# A Minibinder at the Surface of a Single-Stranded DNA-Binding Protein

The starting design is a 66-residue minibinder that rests two helices against the single-stranded DNA-binding protein of Leptospirillum.

Target sequence: MNKVLLVGRIGQDPEIRFSQNGTVFARMTLATERSRKIDGKWVTEADWHTVNQIARSLSSVTAKKGDLVAVEGELRTRSWDKDGEKRWSTEVATVRVRVLTKNRKDKSAETVGKDPETPLENDDLVAEEIPF

Starting design: HPPFDAAEYQRKLDAVRREARSLSREQAETIWHSMRNFYGKQPGGEAMRGMTLAEFLAMVERAARQ

Co-folded model of the target and the binder:
Amino acid sequence: MNKVLLVGRIGQDPEIRFSQNGTVFARMTLATERSRKIDGKWVTEADWHTVNQIARSLSSVTAKKGDLVAVEGELRTRSWDKDGEKRWSTEVATVRVRVLTKNRKDKSAETVGKDPETPLENDDLVAEEIPF
Amino acid sequence: HPPFDAAEYQRKLDAVRREARSLSREQAETIWHSMRNFYGKQPGGEAMRGMTLAEFLAMVERAARQ
Repeated sequence: MNKVLLVGRIGQDPEIRFSQNGTVFARMTLATERSRKIDGKWVTEADWHTVNQIARSLSSVTAKKGDLVAVEGELRTRSWDKDGEKRWSTEVATVRVRVLTKNRKDKSAETVGKDPETPLENDDLVAEEIPF
Repeated sequence: HPPFDAAEYQRKLDAVRREARSLSREQAETIWHSMRNFYGKQPGGEAMRGMTLAEFLAMVERAARQ
């Protein structure tokens, strides 16, 4: 049996990809929280998961950054060789990412129009690997 | 990064147009961000880097009306 159940918040907007057969994949990050007791105090820590949704259509990809979602899927681990060293990557594969609560984190910075510049990006890289 | 593949880019735009009637504005925005992040990093991807979100949404709206 290979089953994974996660409830957490989407960290980045899904990255949409298409296979040669036209199958839609949406890769996203999901943060789940756990509490630990350290030195008599409770601390909340986040665990990060890569989720790959095998979507029936573009319109079935509904999750966005900050959404609270439920995922039921399975672990998929792949390996490859790089520079003589074996490398591993594990993702959660699912057909459905169910949005439980939309992110209502608002507009804090952009309500006013009139701002010419908006760069920016963090260079936290995504792994650009083909899931299958 | 692999080099920009114009035929693949056009196939992805065609897929978006085919589903345009079923896409919300929010979904279309997510797709645009994904495509811009992917193709905007590739050598030769200026066409994607030059398309604004407004232009992309207008394309989706036009396709949804057909």

From the binder's first helix, K12 lies against target F18, while E19 meets target S57 and L58 and hydrogen-bonds to the backbone of L58 and S59. In the connecting loop, L23 covers target L58 and S59. From the second helix, E26 touches target K64 and forms a salt bridge with K102, Q27 hydrogen-bonds to the target backbone at S59 and V61, I31 leans on target L58, and S34 bonds to the backbone of target I16.

All structures and binding outcomes here are computed estimates, and none has been measured. Each round edits the incumbent, the best binder so far.

## Round 1: E to P at position 8

Applied to the starting design, E to P at position 8 is predicted to favor binding. Neither residue makes a lasting target contact from this loop, although the pose shifts. Proline may stiffen the approach to the first helix, but the contacts do not explain the gain. The edit is kept.

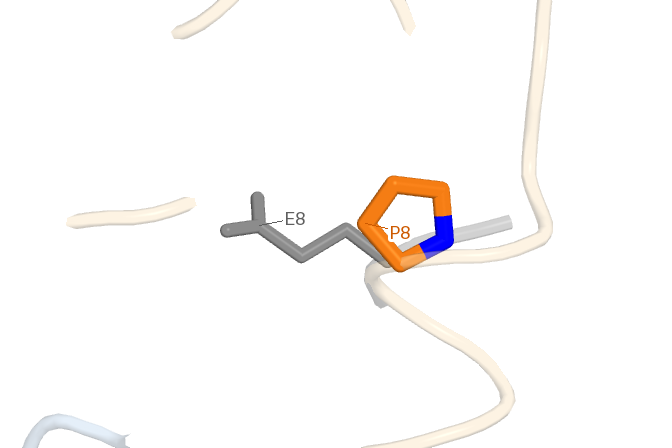
E to P at position 8, with the old side chain gray and the new one orange; target residues, blue in close-ups, are too distant to appear here. Here and below, any dashes link polar atoms that lie close in one sampled model; the description keeps to bonds found in a majority of the models.

## Round 2: A to R at position 15, E to N at 26, Q to E at 27

Consider these three edits together: predicted affinity falls sharply. In the incumbent, A15 touches target F18, E26 touches target K64, and Q27 bonds to the target backbone. The variant has no reliable pose. Arginine may crowd F18, and glutamate lacks glutamine's hydrogen-bond donor, but the effects cannot be separated. The incumbent stays.

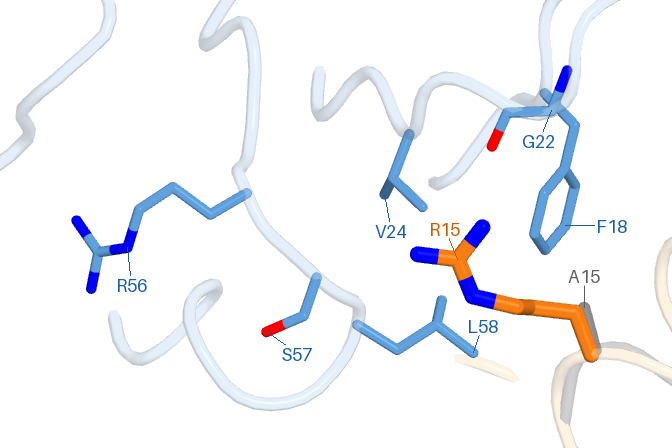
A to R at position 15, with the variant overlaid on the earlier pose near target F18, V24 and L58.

## Round 3: A to V at position 6, E to D at 26

Given V6 and D26, the binder is expected to bind better. Position 6 has no persistent target contact before or after. In a shifted pose, D26 retains the contact with target K64 and forms a salt bridge with target K105. The shorter acid may suit these lysines, though valine could also contribute. Both edits carry forward.

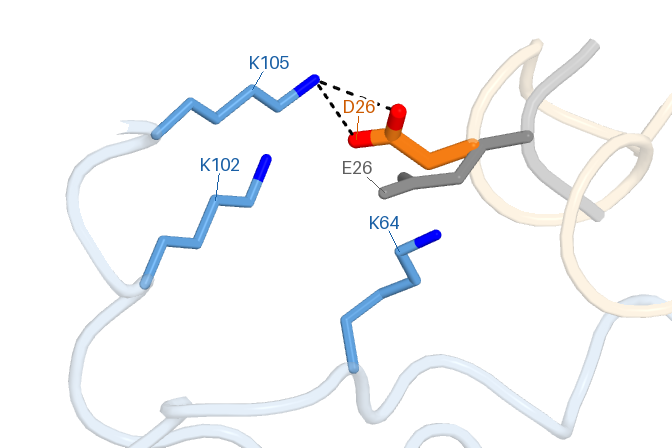
E to D at position 26, beside target K64, K102 and K105.

## Round 4: K to M at position 12, A to L at 15, F to Y at 38

With these three edits, modelled engagement with the target intensifies. Where A15 only grazes target F18 and L58, L15 sits against both, plausibly burying more hydrophobic surface. M12 preserves the contact with target F18, and Y38 the one with target R17.

The pose also shifts, and the binder's N-terminal loop engages. D5 and A7 form backbone-to-backbone hydrogen bonds with target Q20 and F18 respectively, and V6 meets target R17. No single edit can be credited, and all three enter the incumbent.

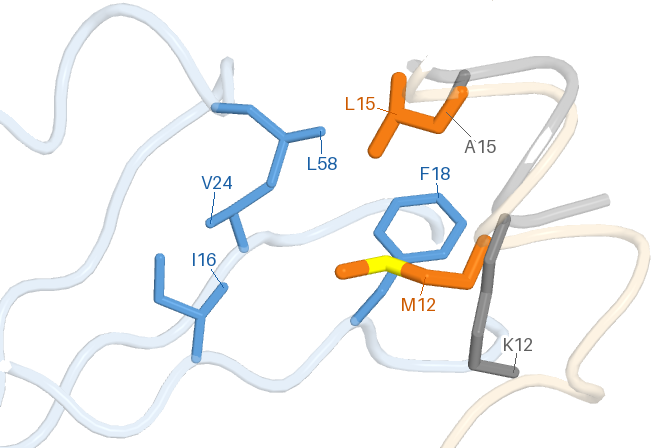
A to L at position 15 and K to M at 12, with the old binder overlaid on the new pose near target I16, F18, V24 and L58.

## Round 5: Q to E at position 10

According to the prediction, the E10 variant binds better than the incumbent. Neither side chain stays in touch with the target. Elsewhere, binder N37 gains a hydrogen bond to target E15, and V6 leaves target R17. Any benefit therefore seems indirect. The edit is retained.

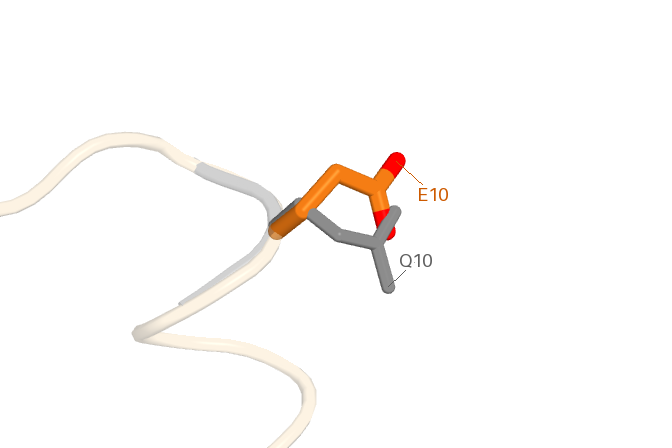
Q to E at position 10, with the old binder overlaid on the new pose and no target residue near enough to draw.

## Round 6: Q to D at position 27

For Q to D at position 27, the computed effect on binding is strongly unfavorable. Glutamine hydrogen-bonds to the backbone of target S59 and V61, whereas aspartate pairs with target K64. The pose moves: L15 trades target L58 for G22, V16 reaches target F18, and L23 and D26 lose target S59 and K64 respectively. The new salt bridge apparently cannot replace backbone bonds that hold the helices in register. Q27 stays.

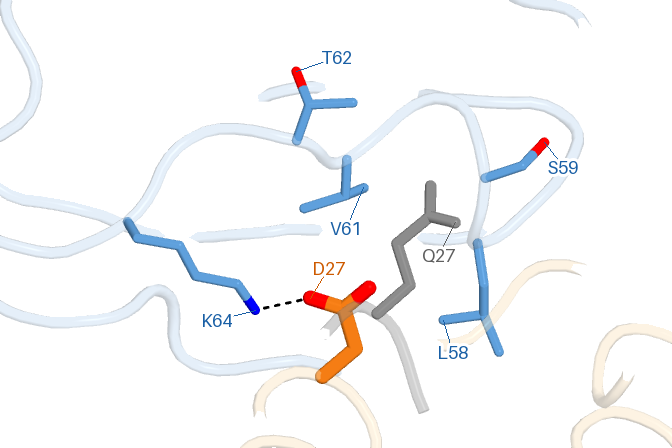
Q to D at position 27, among target L58, S59, V61, T62 and K64.

## Round 7: F to L at position 4, A to S at 7, S to D at 22

Applied to the incumbent, these edits are predicted to disfavor binding heavily. F4 rests on target P131, and A7 lies against target F18 and Q20, but neither replacement holds a contact. As the pose shifts, D5 releases target Q20 and L15 leaves target F18. Position 22 only brushes target S59 in either form, so detachment of the loop is the likelier cause. None of the edits is kept.

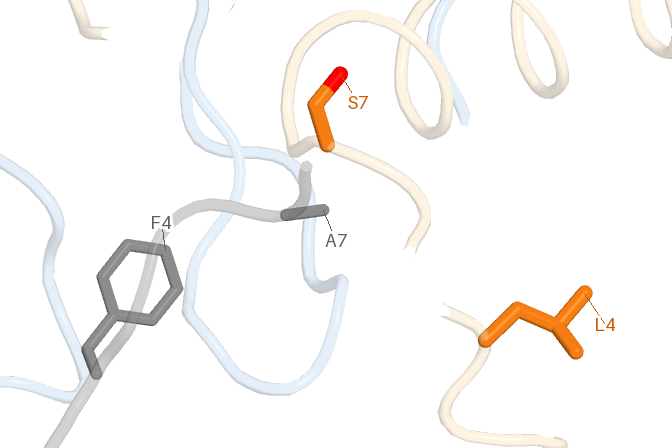
F to L at position 4 and A to S at 7, with the old binder overlaid on the new pose and no target residue within drawing range.

## Round 8: A to E at position 7

Consider A to E at position 7: predicted affinity is greatly lowered. The backbone bond to target F18 disappears, along with the contacts of F4 with target P131 and of D5 with target Q20. A long, charged side chain probably fits poorly where alanine lets the chains approach closely. Even a backbone interaction can depend on the side chain attached. A7 remains.

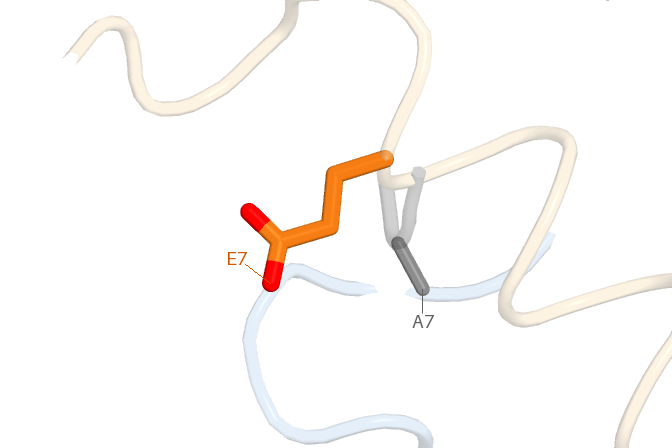
A to E at position 7, with the old binder overlaid on the new pose and no target residue close enough to show.

## Round 9: L to Y at position 15

Given Y15, the binder is expected to bind far worse. Leucine spans target F18 and L58. Tyrosine keeps F18 but exchanges L58 for target G22, hydrogen-bonding to its backbone, while the binder's loop loses packing against target P131 and Q20. The larger ring seems to gain its bond at the expense of the surrounding fit. L15 is retained.

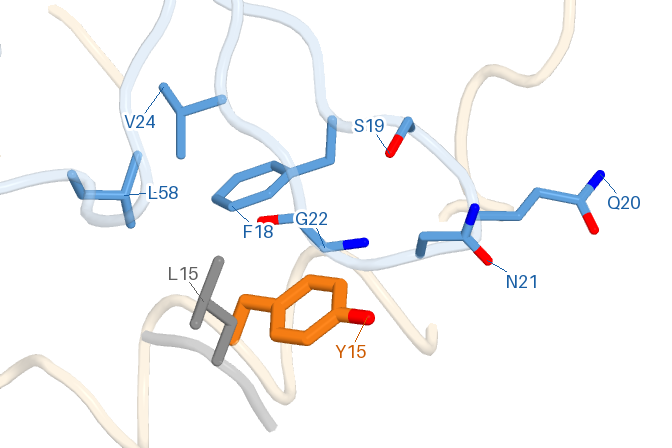
L to Y at position 15, near target F18, Q20, G22 and L58.

## Round 10: R to W at position 11, E to T at 19

With W11 and T19, modelled engagement fades severely. In the incumbent, R11 bonds to the backbone of target Q20, and E19 to the backbone of target L58 and S59 and to the S59 side chain. No dependable pose emerges for the variant. Tryptophan lacks arginine's flexibility and threonine lacks glutamate's reach and charge, so either could be responsible. Both are discarded.

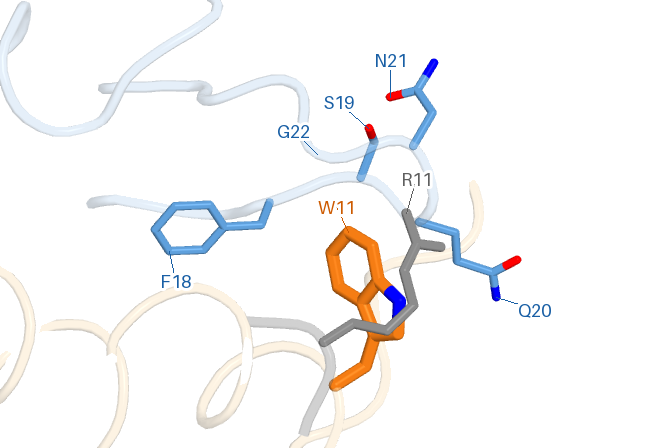
R to W at position 11, alongside the target stretch from F18 to G22.

## Round 11: R to Y at position 11, L to I at 23, S to W at 34

According to the prediction, this triple variant binds far worse than the incumbent. Its placement is uncertain, leaving only the old contacts as a guide: R11 with target Q20, L23 with target L58 and S59, and S34 with the backbone of target P14 and I16. Tryptophan could well overfill the space that serine occupies, though that edit is not isolated. The incumbent stands.

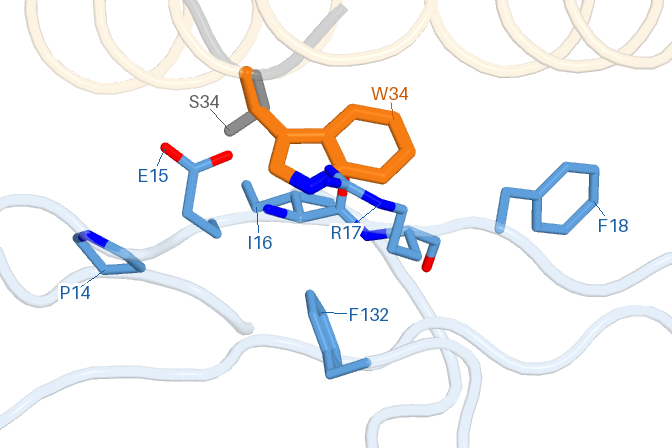
S to W at position 34, with the variant overlaid on the earlier pose near target P14, E15, I16 and R17.

## Round 12: L to V at position 15

For L to V at position 15, the computed verdict on binding is strongly unfavorable. Valine still touches target F18 and L58, while binder F4 loses target P131. A shorter, beta-branched residue may fill the space less fully and suit the helix less well, but the contacts hardly explain so large a drop. Leucine stays.

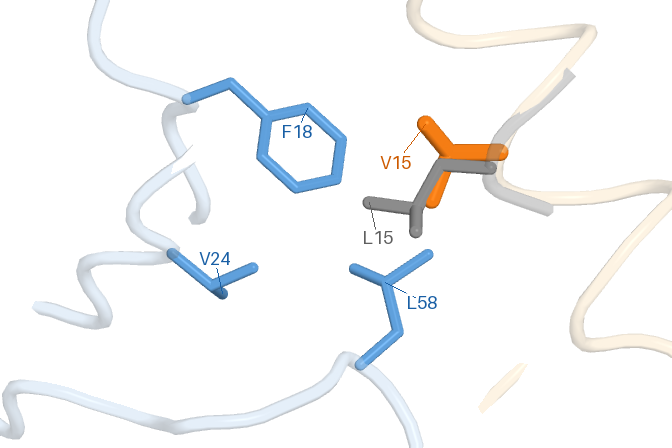
L to V at position 15, facing target F18, V24 and L58.

## Round 13: E to L at position 19

Applied to the incumbent, E to L at position 19 is predicted to disfavor binding greatly. Glutamate's carboxylate can accept hydrogen bonds from backbone amides and a serine hydroxyl, which suits the target's helical turn at L58 and S59. Leucine can accept none, and the variant finds no convincing pose. This suggests that the site needs more than hydrophobic cover. E19 remains.

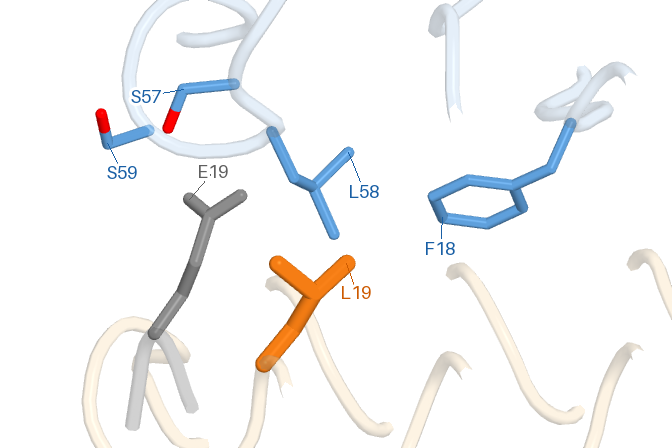
E to L at position 19, near target F18, S57, L58 and S59.

## Round 14: Y to W at position 38

Consider Y to W at position 38: predicted affinity is much lower. Both rings lie against target R17. With tryptophan, however, N37 loses its bond to target E15, and D5 and A7 lose interactions with target Q20. The bulkier indole may disturb the fit around it while keeping its own partner. The edit is dropped.

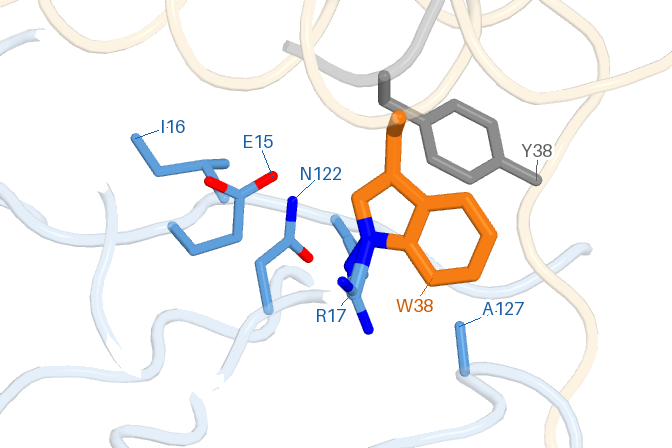
Y to W at position 38, near target E15, I16 and R17.

## Round 15: F to Y at position 4, L to E at 15, Q to L at 27

Given these three edits, the binder is expected to bind far worse, and it cannot be placed reliably. E15 would bring a binder charge between hydrophobic target F18 and L58, while L27 cannot reproduce glutamine's bonds to the target backbone. Either mismatch could obscure any effect of the added hydroxyl near target P131. The incumbent is unchanged.

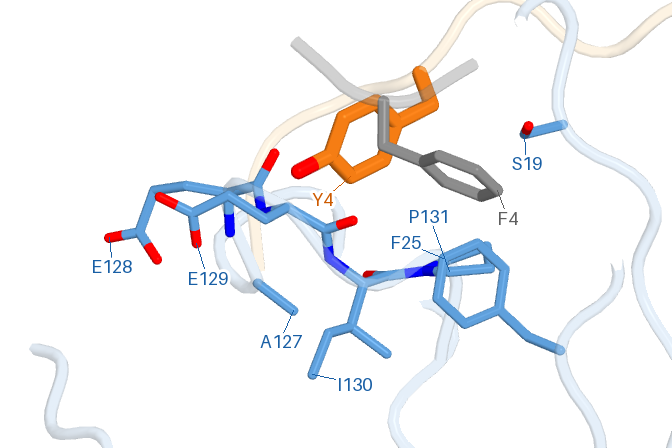
F to Y at position 4, with the variant overlaid on the earlier pose near target F25, I130 and P131.

## Round 16: P to I at position 8, E to Q at 19

With I8 and Q19, modelled engagement weakens drastically, leaving no trustworthy pose. In the incumbent, P8 now touches target Q20, and isoleucine would remove its backbone constraint. Glutamine keeps the length of E19 but loses the charge that probably strengthens its bonds to target L58 and S59. The effects are entangled, and neither edit is kept.

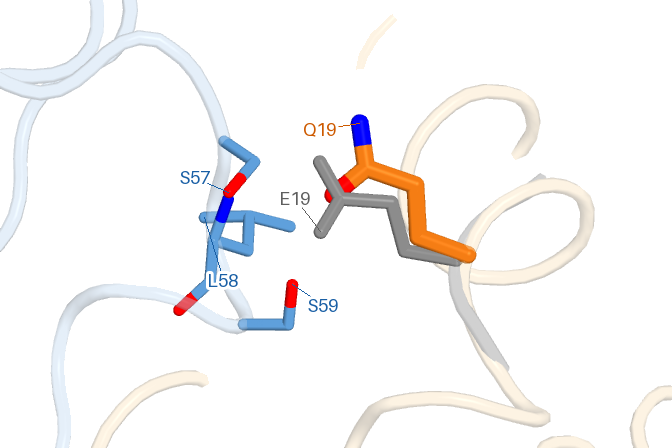
E to Q at position 19, with the variant overlaid on the earlier pose beside target S57, L58 and S59.

## Round 17: V to A at position 6, L to A at 15

According to the prediction, restoring both starting alanines gives worse binding than the incumbent. A15 still reaches target F18 and L58 in a shifted pose, and M12 gains target I16. However, positions 4 and 6 leave target P131, and D5 releases target Q20. The decline is milder than with valine at 15, so size alone seems not to govern that position. V6 and L15 stay.

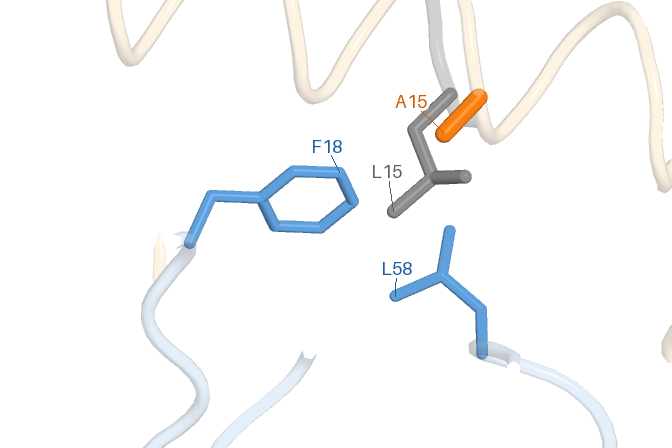
L to A at position 15, with the old binder overlaid on the new pose beside target F18 and L58.

## Round 18: E to D at position 19, Q to E at 27, S to N at 34

For these three edits, the computed effect on binding is strongly unfavorable. All three original residues hydrogen-bond to the target backbone, and the variant has no well-defined pose. Aspartate shortens the reach, glutamate removes a donor, and asparagine adds bulk. Any of these could upset such directional bonds. None carries forward.

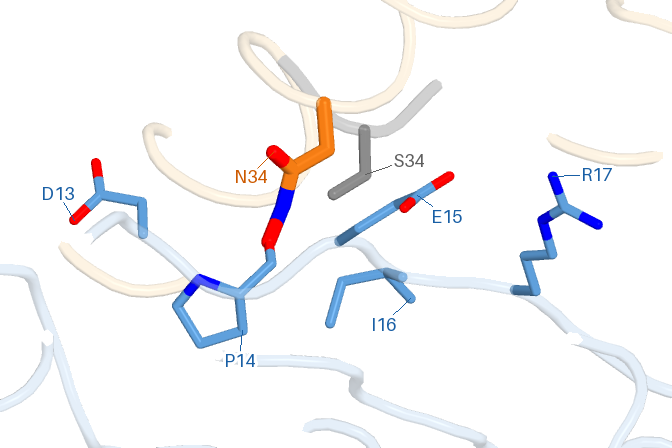
S to N at position 34, alongside the target stretch from D13 to R17.

## The resulting design

The best design overall is the incumbent established in round 5, predicted to bind far better than the start. It carries V6, P8, E10, M12, L15, D26 and Y38, and its modelled interface is confident.

Final design: HPPFDVAPYERMLDLVRREARSLSRDQAETIWHSMRNYYGKQPGGEAMRGMTLAEFLAMVERAARQ

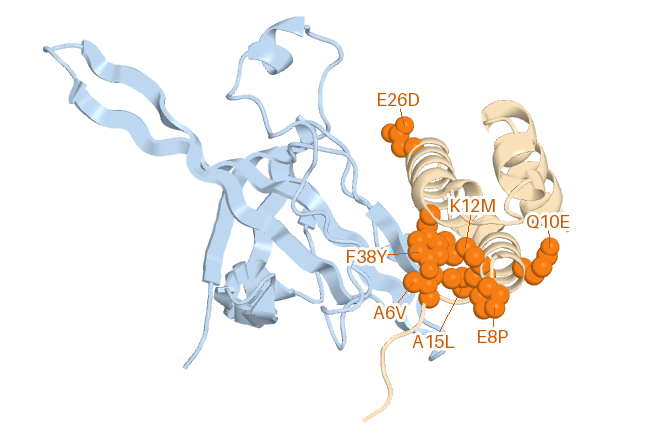
The whole final complex, with the target pale blue, the binder pale orange, and side chains that differ from the start as orange spheres.

## What this target wants from a binder

The predictions favor precise polar partners for the target backbone: glutamate at binder position 19 for target L58 and S59, and glutamine at 27 for target S59 and V61. A small serine at 34 appears to suit target P14 and I16, although that evidence comes only from combined edits.

They also favor leucine at 15 between target F18 and L58, supported by nonpolar M12, V16, L23 and I31. The binder's N-terminal loop does best lying close to the target, with a small alanine at 7, backbone bonds to target F18 and Q20, and F4 and V6 against target P131. Tyrosine at 38 suits target R17, and aspartate at 26 is compatible with target K64, though neither gain is isolated.

The predictions argue against leucine at 19, aspartate at 27, glutamate at 7, tyrosine or valine at 15, and tryptophan at 38. At this surface, they favor preserving the backbone bonds and hydrophobic fit over adding a salt bridge or hydrogen bond that displaces them.